# Nanobody substitutions at a helix and strand surface of acylphosphatase

## The target and its site

The target is an acylphosphatase from a Nitrospirota bacterium, a small enzyme that hydrolyzes acyl phosphates.

Target sequence: MEKSRAHIFVSGVVQGVFYRASVVSEADRIGGIAGWGRNLRDGRVEIVCEGDRGKVDKLVTWLWKGPEHAQVTDVEVAWKKATGEFSNFDIRL

Starting nanobody: QVQLVESGGGLVQPGGSLRLSCAASGITIGYDPMGWYRQAPGKQRELVARSVGDIFTNYADSVKGRFTISRDNDKSTVYLQMNSLKPEDTAVYYCNIHWYRYPGGQSRKSWGQGTQVTVSS

The predicted pose of the binder on its target:
């Protein structure tokens, strides 16, 4: 199985709406995804995650929706070589 | 390498309908977000409708109930059915795809050249 790493930036009304917590919950629902998410000072949410490509693709698709009060305008993804460094999915400050 | 070709625009009376098509080549359509944007003279380009895989759609408030986005993955085509057209719908309509190269690639956006929709009495 091929492991993939995604470095993601989410734009829109995505802070103060439980977006990061919802990303953690959705990664857990999909299963087999580890990494982190954090708020950036410019208003975006940054996510780095690793997992099977199909599972990460499902997460990326969900990121366009987000939690109920989010208004996502863009999701940028850079695919990188997986390092295997993550054991869970955390919120980073 | 990715090309988007819009068609189906034209001149229509208020209350009329049009169906826009956007054919994609150079890419296999899957979960990639595809959508329609429009730009009226002197205004910023705005989202009209976006389809994200089979998961969900977004519509601008001004078009809800009147416009429907759909896709045919076998033909790599996305459609915009526009009903009950109003003069304020007059704009150039652009098709867009947000796609991801694999492996090691950065996400990219591709735009079509646009198709004019004019709604006038």
């Amino acid at each position: 199985m091929e492991k993939s790493r995604a470095h993601i930036f989410v734009s829109g009304v995505v802070q103060g709406v439980f977006y990061r917590a919802s990303v953690v919950s959705e990664a857990d629902r999909i299963g087999g995804i580890a990494g982190w998410g954090r708020n950036l000072r410019d208003g975006r949410v940054e996510i780095v995650c690793e997992g099977d490509r199909g599972k990460v693709d499902k997460l990326v698709t969900w990121l366009w929706k987000g939690p109920e009060h989010a208004q996502v305008t863009d999701v940028e993804v850079a695919w990188k070589k997986a390092t295997g460094e993550f054991s869970n999915f955390d919120i980073r400050l | 390498q990715v090309q988007l070709v819009e068609s189906g625009g034209g001149l229509v009376q208020p209350g009329g309908s049009l169906r826009l098509s956007c054919a994609a080549s150079g890419i296999t359509i899957g979960y990639d977000p595809m959508g329609w944007y429009r730009q009226a003279p002197g205004k910023q380009r705005e989202l009209v409708a976006r389809s994200v895989g089979d998961i969900f759609t977004n519509y601008a408030d001004s078009v809800k109930g009147r416009f429907t986005i759909s896709r045919d993955n076998d033909k790599s085509t996305v459609y915009l059915q526009m009903n009950s057209l109003k003069p304020e719908d007059t704009a150039v309509y652009y098709c867009n795809i947000h796609w991801y190269r694999y492996p090691g690639g950065q996400s990219r956006k591709s735009w079509g050249q646009g198709t004019q929709v004019t709604v006038s009495s």

Residues are numbered sequentially along each chain, not by an antibody numbering scheme. All structures and binding outcomes here are computed, and none has been checked by experiment.

The site combines a helical face (target R53, D57, V60, T61, W64 and K65) with strand residues (target S4 and V72 to W79). In the starting model, the nanobody's three binding loops, CDR1 to CDR3, meet around target W64, and CDR3 also runs along the strand. Each candidate makes one substitution in the binder and is compared with the best design so far.

## CDR2 and CDR3 along the target helix

Y102L, in CDR3, leaves predicted binding essentially unchanged. The tyrosine lies against target R53, whereas leucine gives up that contact and only grazes target W79. Aromatic rings often pair well with arginine, but this pairing appears dispensable. The starting design is retained.

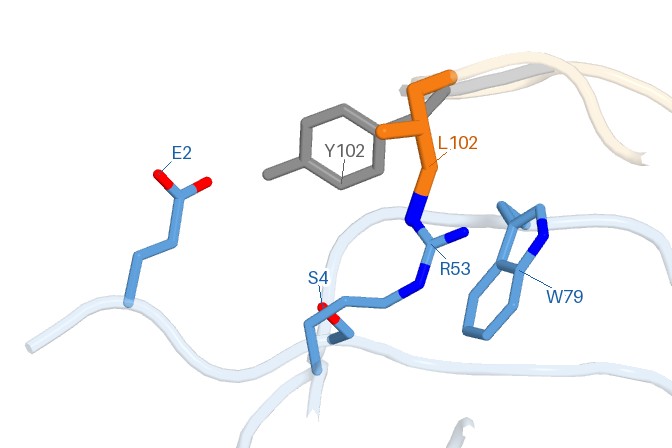
Y102L near target E2, S4, R53 and W79, with the old side chain gray, the new one orange and target residues blue. Each close-up shows one of several predicted models, with close polar atoms joined by dashes; the description keeps to bonds found in a majority of the models.

F56N, in CDR2, is predicted to weaken binding. Phenylalanine rests on target W64 and K65, and with asparagine the model finds no reliable placement for the binder. A small polar amide is probably a poor substitute for a broad ring against tryptophan and the hydrocarbon stem of lysine. F56 stays.

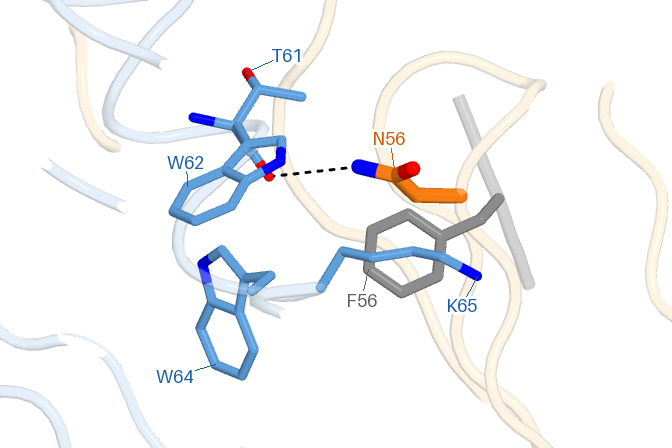
F56N with target T61, W62, W64 and K65.

With Y102T, predicted binding is improved. Threonine loses the tyrosine's contact with target R53 and makes no lasting contact of its own. However, the neighboring binder residue R101 gains a salt bridge to target D57, while also approaching the like charge of R53. Leucine shed the same R53 contact without benefit, so the gain may come from a more compact residue letting the loop reposition R101. This candidate becomes the best design so far.

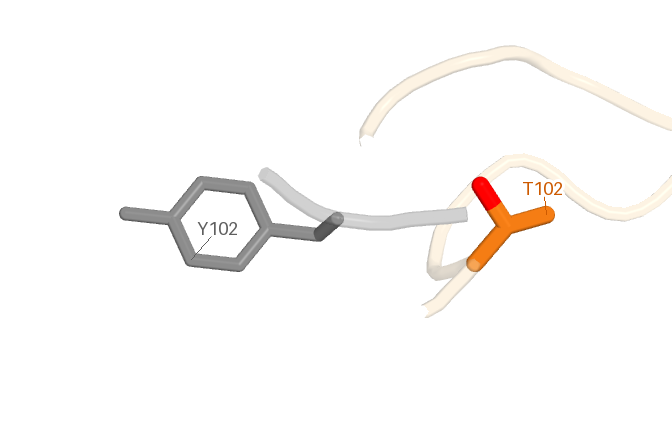
Y102T with the old binder laid onto the new pose, where no target residue is close enough to be drawn.

Y100M, also in CDR3, is expected to enhance affinity greatly. In the T102 design, the tyrosine packs against target V60 and V77 and hydrogen-bonds to W64 and the V75 backbone. Methionine instead packs against target W64 and V75, keeping the bond from its own backbone to target W79. Binder R101 adds a hydrogen bond to target S4 and packing against D57 and W79, while binder V52 loses touch with target T61.

A flexible, nonpolar chain may fit between helix and strand better than a rigid ring, allowing R101 to settle closer. The improvement comes despite the loss of the tyrosine's side-chain hydrogen bonds. M100 is carried forward along with T102.

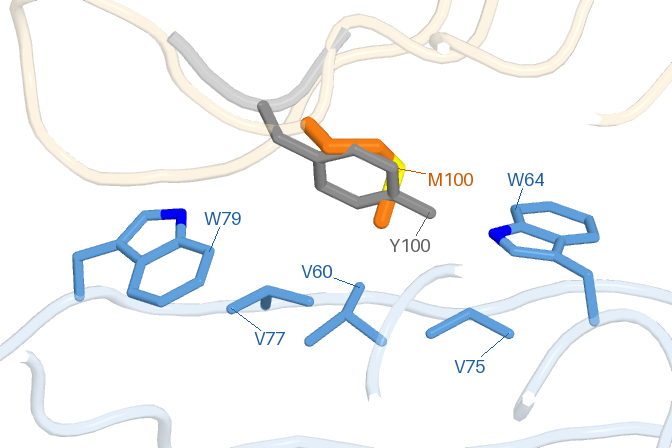
Y100M among target V60, W64, V75, V77 and W79.

## The loops beside the target strand

G105Q, in CDR3, is strongly disfavored by the calculation. Glycine forms a backbone-to-backbone hydrogen bond with target W79, and the glutamine variant has no dependable bound arrangement. Glutamine has the same backbone groups, so the likely difficulty is a lack of room or a loop conformation that suits glycine. G105 is kept.

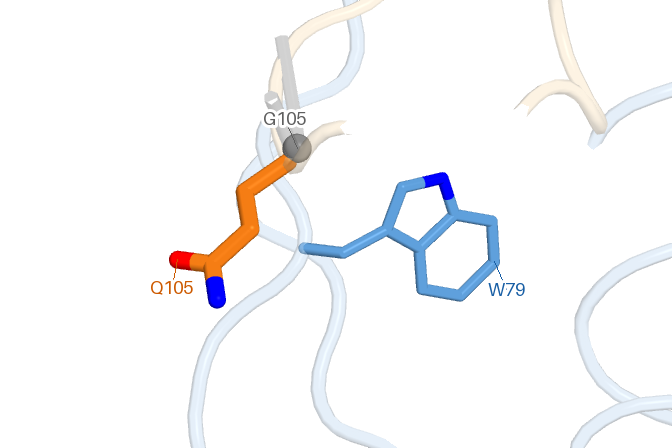
G105Q beside target W79.

M100K sharply reduces predicted binding. The methionine contacts with target W64 and V75 give way to a complex that cannot be modelled with confidence. Lysine is similarly long and flexible, but its charged tip would be costly to bury among these nonpolar residues. Shape alone therefore seems insufficient, and methionine remains.

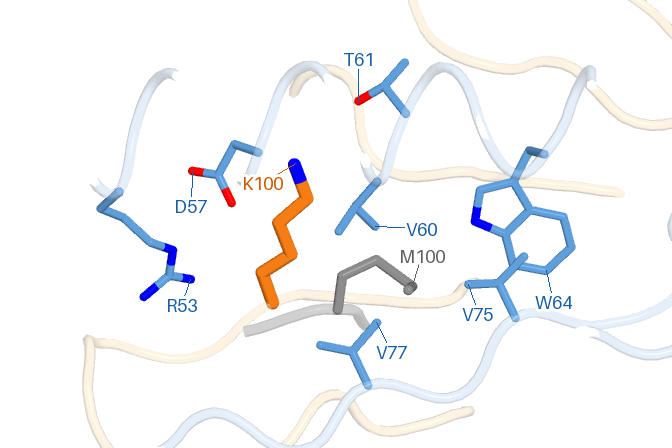
M100K with target R53, D57, V60, T61, W64, V75 and V77.

T102P makes no appreciable difference to predicted binding. Neither residue holds a steady contact with the target. Proline is compact and lacks a hydroxyl, so the result fits the idea that position 102 acts through loop shape and needs no particular polar group. The best design so far keeps threonine.

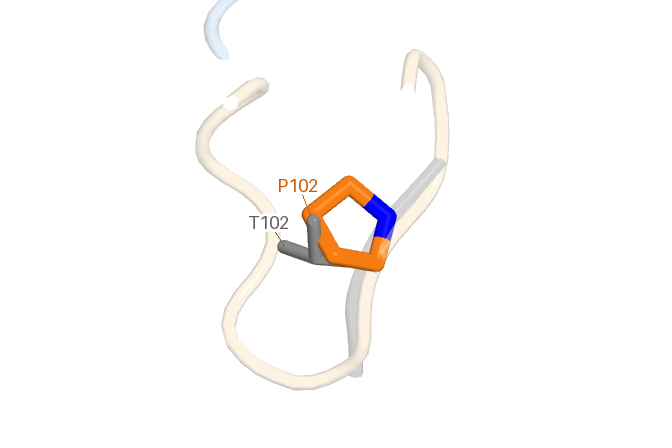
T102P, with no target residue near enough to be drawn.

N58Q, in CDR2, also leaves expected affinity about where it was. Asparagine has no persistent target contact, and the longer glutamine just brushes target V72. So marginal a contact apparently adds little, and the substitution is not adopted.

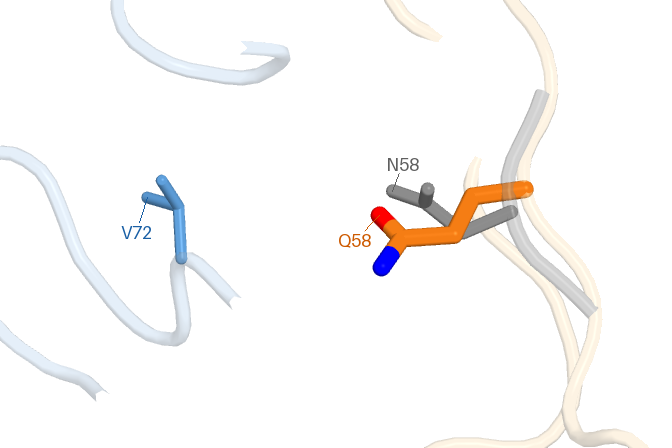
N58Q near target V72.

## Around target W64 and D57

P33V, in CDR1, is predicted to weaken binding severely. Proline packs against target W64, while valine yields no trustworthy model of the complex. Both are small and nonpolar, which suggests that hydrophobicity is not enough. The proline ring may sit better against the tryptophan, or its restrained backbone may hold the loop in place. P33 is retained.

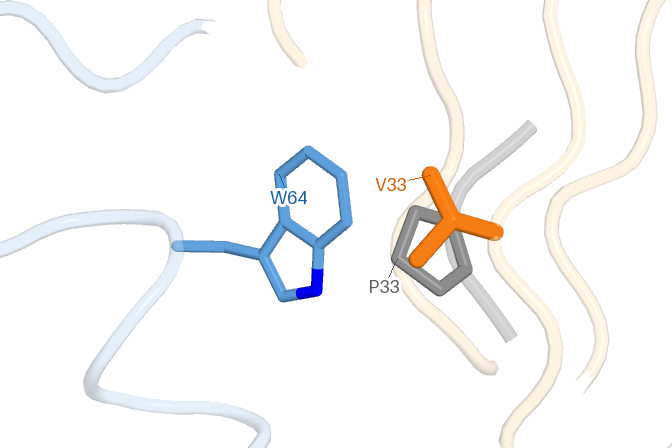
P33V against target W64.

R101S, in CDR3, is disfavored by the calculation. Arginine forms the salt bridge with target D57, hydrogen-bonds to S4 and packs against R53, D57 and W79. Serine offers only a hydrogen bond to target R53. Removing the like-charge pairing with R53 apparently does not make up for the lost reach and packing, so arginine stays.

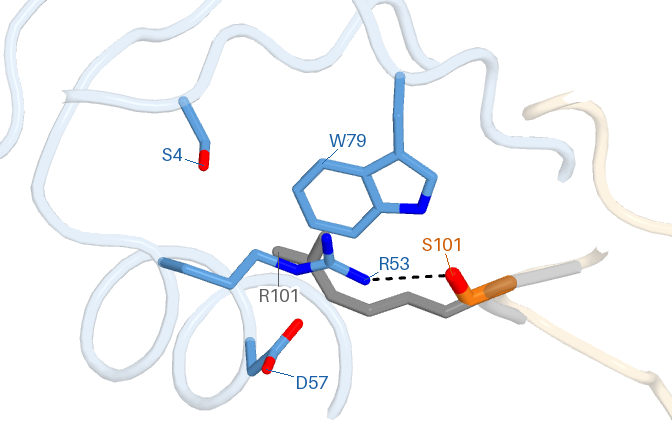
R101S with target S4, R53, D57 and W79.

With V52M, in CDR2, predicted binding is greatly reduced. Valine packs against target W64, and methionine keeps that contact while also reaching target T61. These contacts do not explain the loss, although the longer chain may crowd the other binder residues around W64. The candidate is set aside.

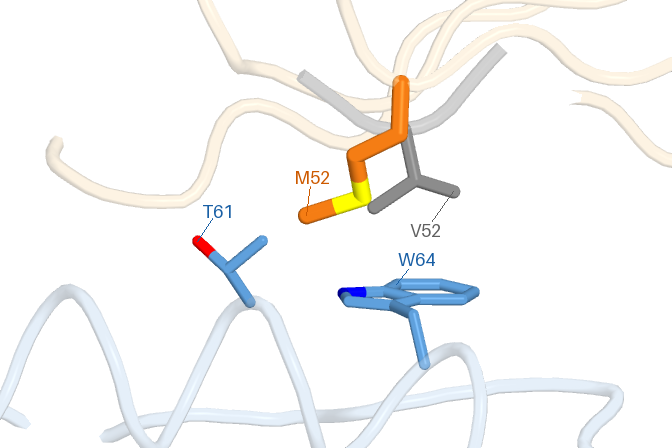
V52M with target T61 and W64.

R101L is expected to reduce affinity markedly. Leucine can supply neither the arginine's salt bridge to target D57 nor its hydrogen bond to S4, and no convincing binding mode emerges. A purely nonpolar side chain is probably ill suited to this largely polar patch, even with target W79 nearby. R101 is kept.

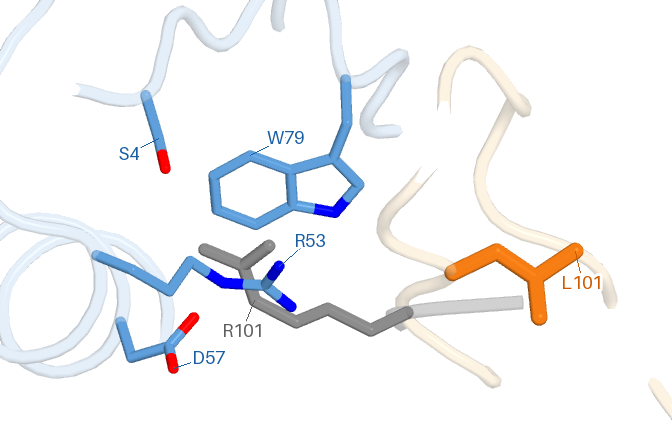
R101L with target S4, R53, D57 and W79.

## The target strand and its border with the helix

S107I, in CDR3, causes a large drop in predicted binding. Serine pairs backbone to backbone with target V77, packs against it and adds a side-chain hydrogen bond to its backbone. With isoleucine, the binder's position becomes uncertain. The branched side chain lacks the hydroxyl and may also push the paired backbones apart. Serine remains.

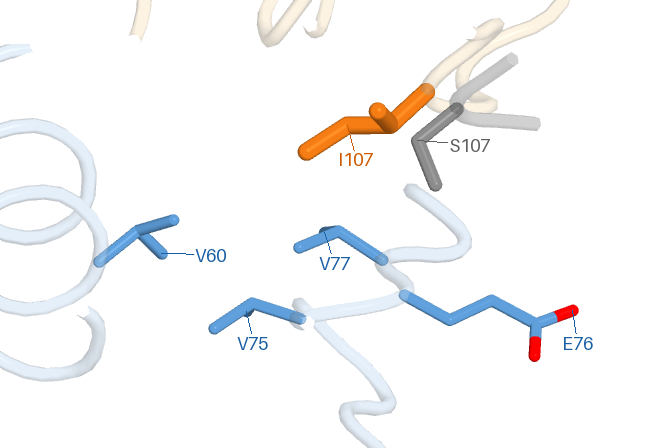
S107I with target V60, V75, E76 and V77.

H98W, in CDR3, is predicted to weaken binding. Histidine packs against target W64 and hydrogen-bonds to D74. Tryptophan loses the D74 bond but spreads across target V60, W64, V75 and V77 and bonds to the V75 backbone. Binder M100 shifts from target W64 and V75 toward D57, V60 and W79, and binder R101 stops packing against D57. The larger ring seems to take over space that methionine uses well, so its broader coverage brings no net benefit. H98 is retained.

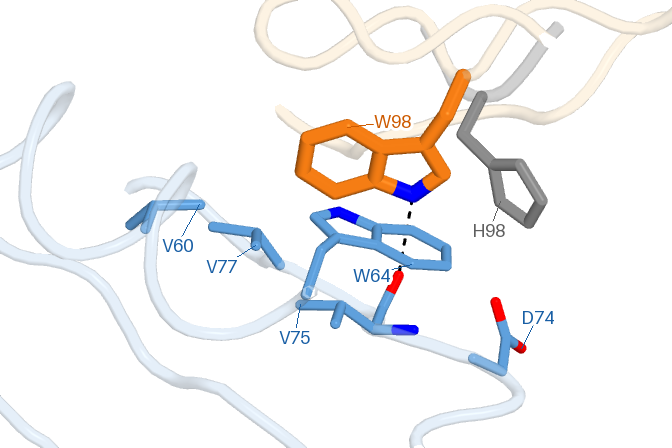
H98W among target V60, W64, D74, V75 and V77.

R101K is heavily disfavored by the calculation. Lysine preserves the salt bridge to target D57 and remains near the like charge of R53, but loses the S4 hydrogen bond and the packing against R53, D57 and W79. This suggests that arginine's flat guanidinium group contributes much more than charge. The contacts do not settle why the penalty exceeds that of serine. The best design so far is unchanged.

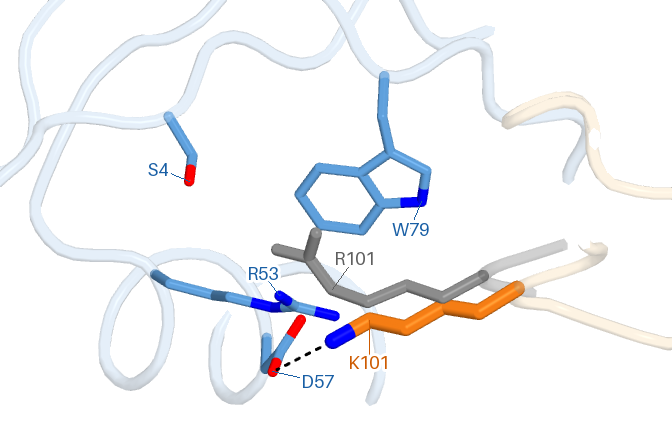
R101K with target S4, R53, D57 and W79.

S107Q lowers expected affinity substantially. The serine's close pairing with target V77 is replaced by an unresolved binding arrangement. Glutamine can form hydrogen bonds, yet it fares as poorly as isoleucine, so polarity alone appears insufficient. The position probably needs a short side chain with its donor close to the backbone, and S107 stays.

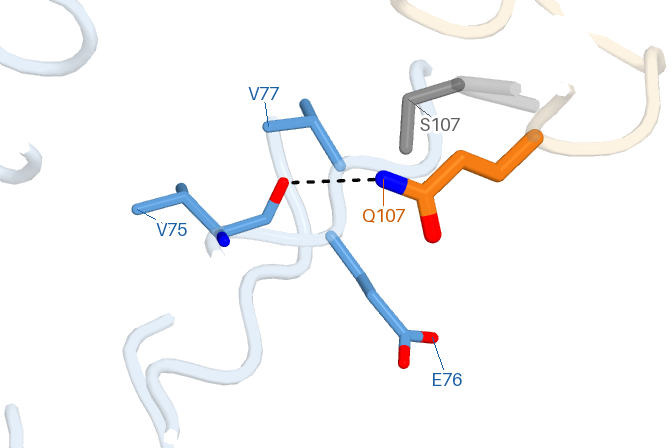
S107Q beside target V75, E76 and V77.

For G105L, predicted binding is again greatly reduced. The model cannot place this variant reliably, whereas glycine supports a backbone hydrogen bond to target W79. Polar glutamine and nonpolar leucine give the same result, which points to size or backbone geometry as the constraint. Glycine is kept.

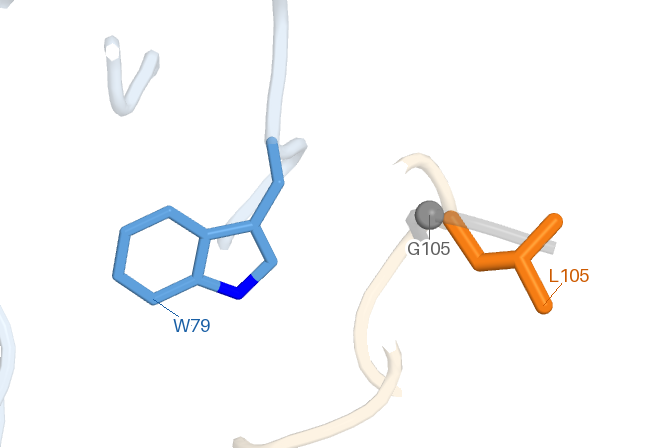
G105L beside target W79.

R50Y, in CDR2, leaves predicted binding about the same. Both residues pack against target W64 and hydrogen-bond to the V72 backbone, and tyrosine adds a bond to the W64 backbone. Binder Y37 and N58 gain hydrogen bonds to the backbones of target T73 and V72, respectively, and binder L47 packs against T73. Meanwhile, binder V52 leaves target W64, and binder R101 loses its S4 bond and moves away from R53. The gains and losses appear to balance, and R50 is retained.

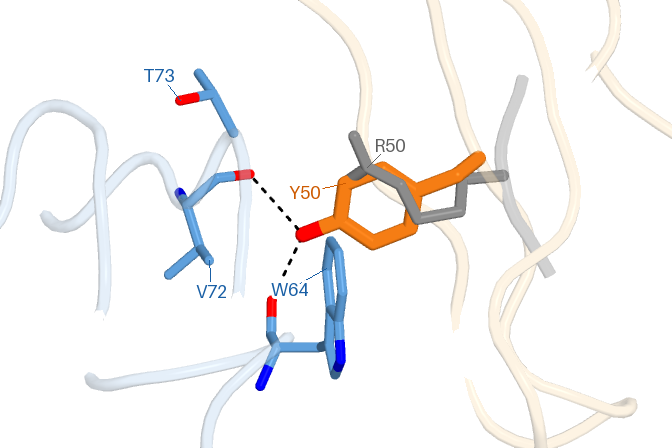
R50Y with target W64, V72 and T73.

## The interface as a whole

The best design overall carries Y100M and Y102T. Its predicted binding is greatly improved over the start, although the modelled interface is only moderately confident.

Final nanobody: QVQLVESGGGLVQPGGSLRLSCAASGITIGYDPMGWYRQAPGKQRELVARSVGDIFTNYADSVKGRFTISRDNDKSTVYLQMNSLKPEDTAVYYCNIHWMRTPGGQSRKSWGQGTQVTVSS

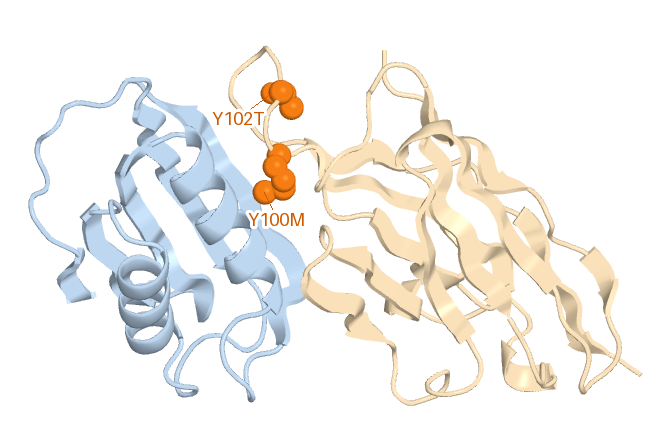
The whole final complex, with the target pale blue, the binder pale orange and the side chains that differ from the start as orange spheres.

The predictions favor a closely fitted cluster around target W64, made of binder P33, R50, V52, F56, H98 and M100. They prefer proline at 33, a compact nonpolar residue at 52, an aromatic ring at 56, a modestly sized ring at 98 and a flexible, uncharged chain at 100. Position 50 accepts arginine or tyrosine.

Along the target strand, the calculations favor backbone pairing with V77 and W79 through a small serine at 107 and glycine at 105. Binder K109 also forms a salt bridge with target D74, although no substitution tests its value. At the polar patch around target D57, arginine at 101 is preferred, apparently for combining charge, hydrogen bonding and flat packing. A compact threonine or proline suits position 102 without steadily touching the target, and position 58 tolerates either amide.

The changes to avoid, according to these predictions, are a charge at 100, added bulk at 52, 98, 105 or 107, and the loss of P33, F56 or R101, even to a chemically similar residue in the case of P33 and R101. Additional contacts are not favored in themselves, particularly when they displace a neighbor that already fits.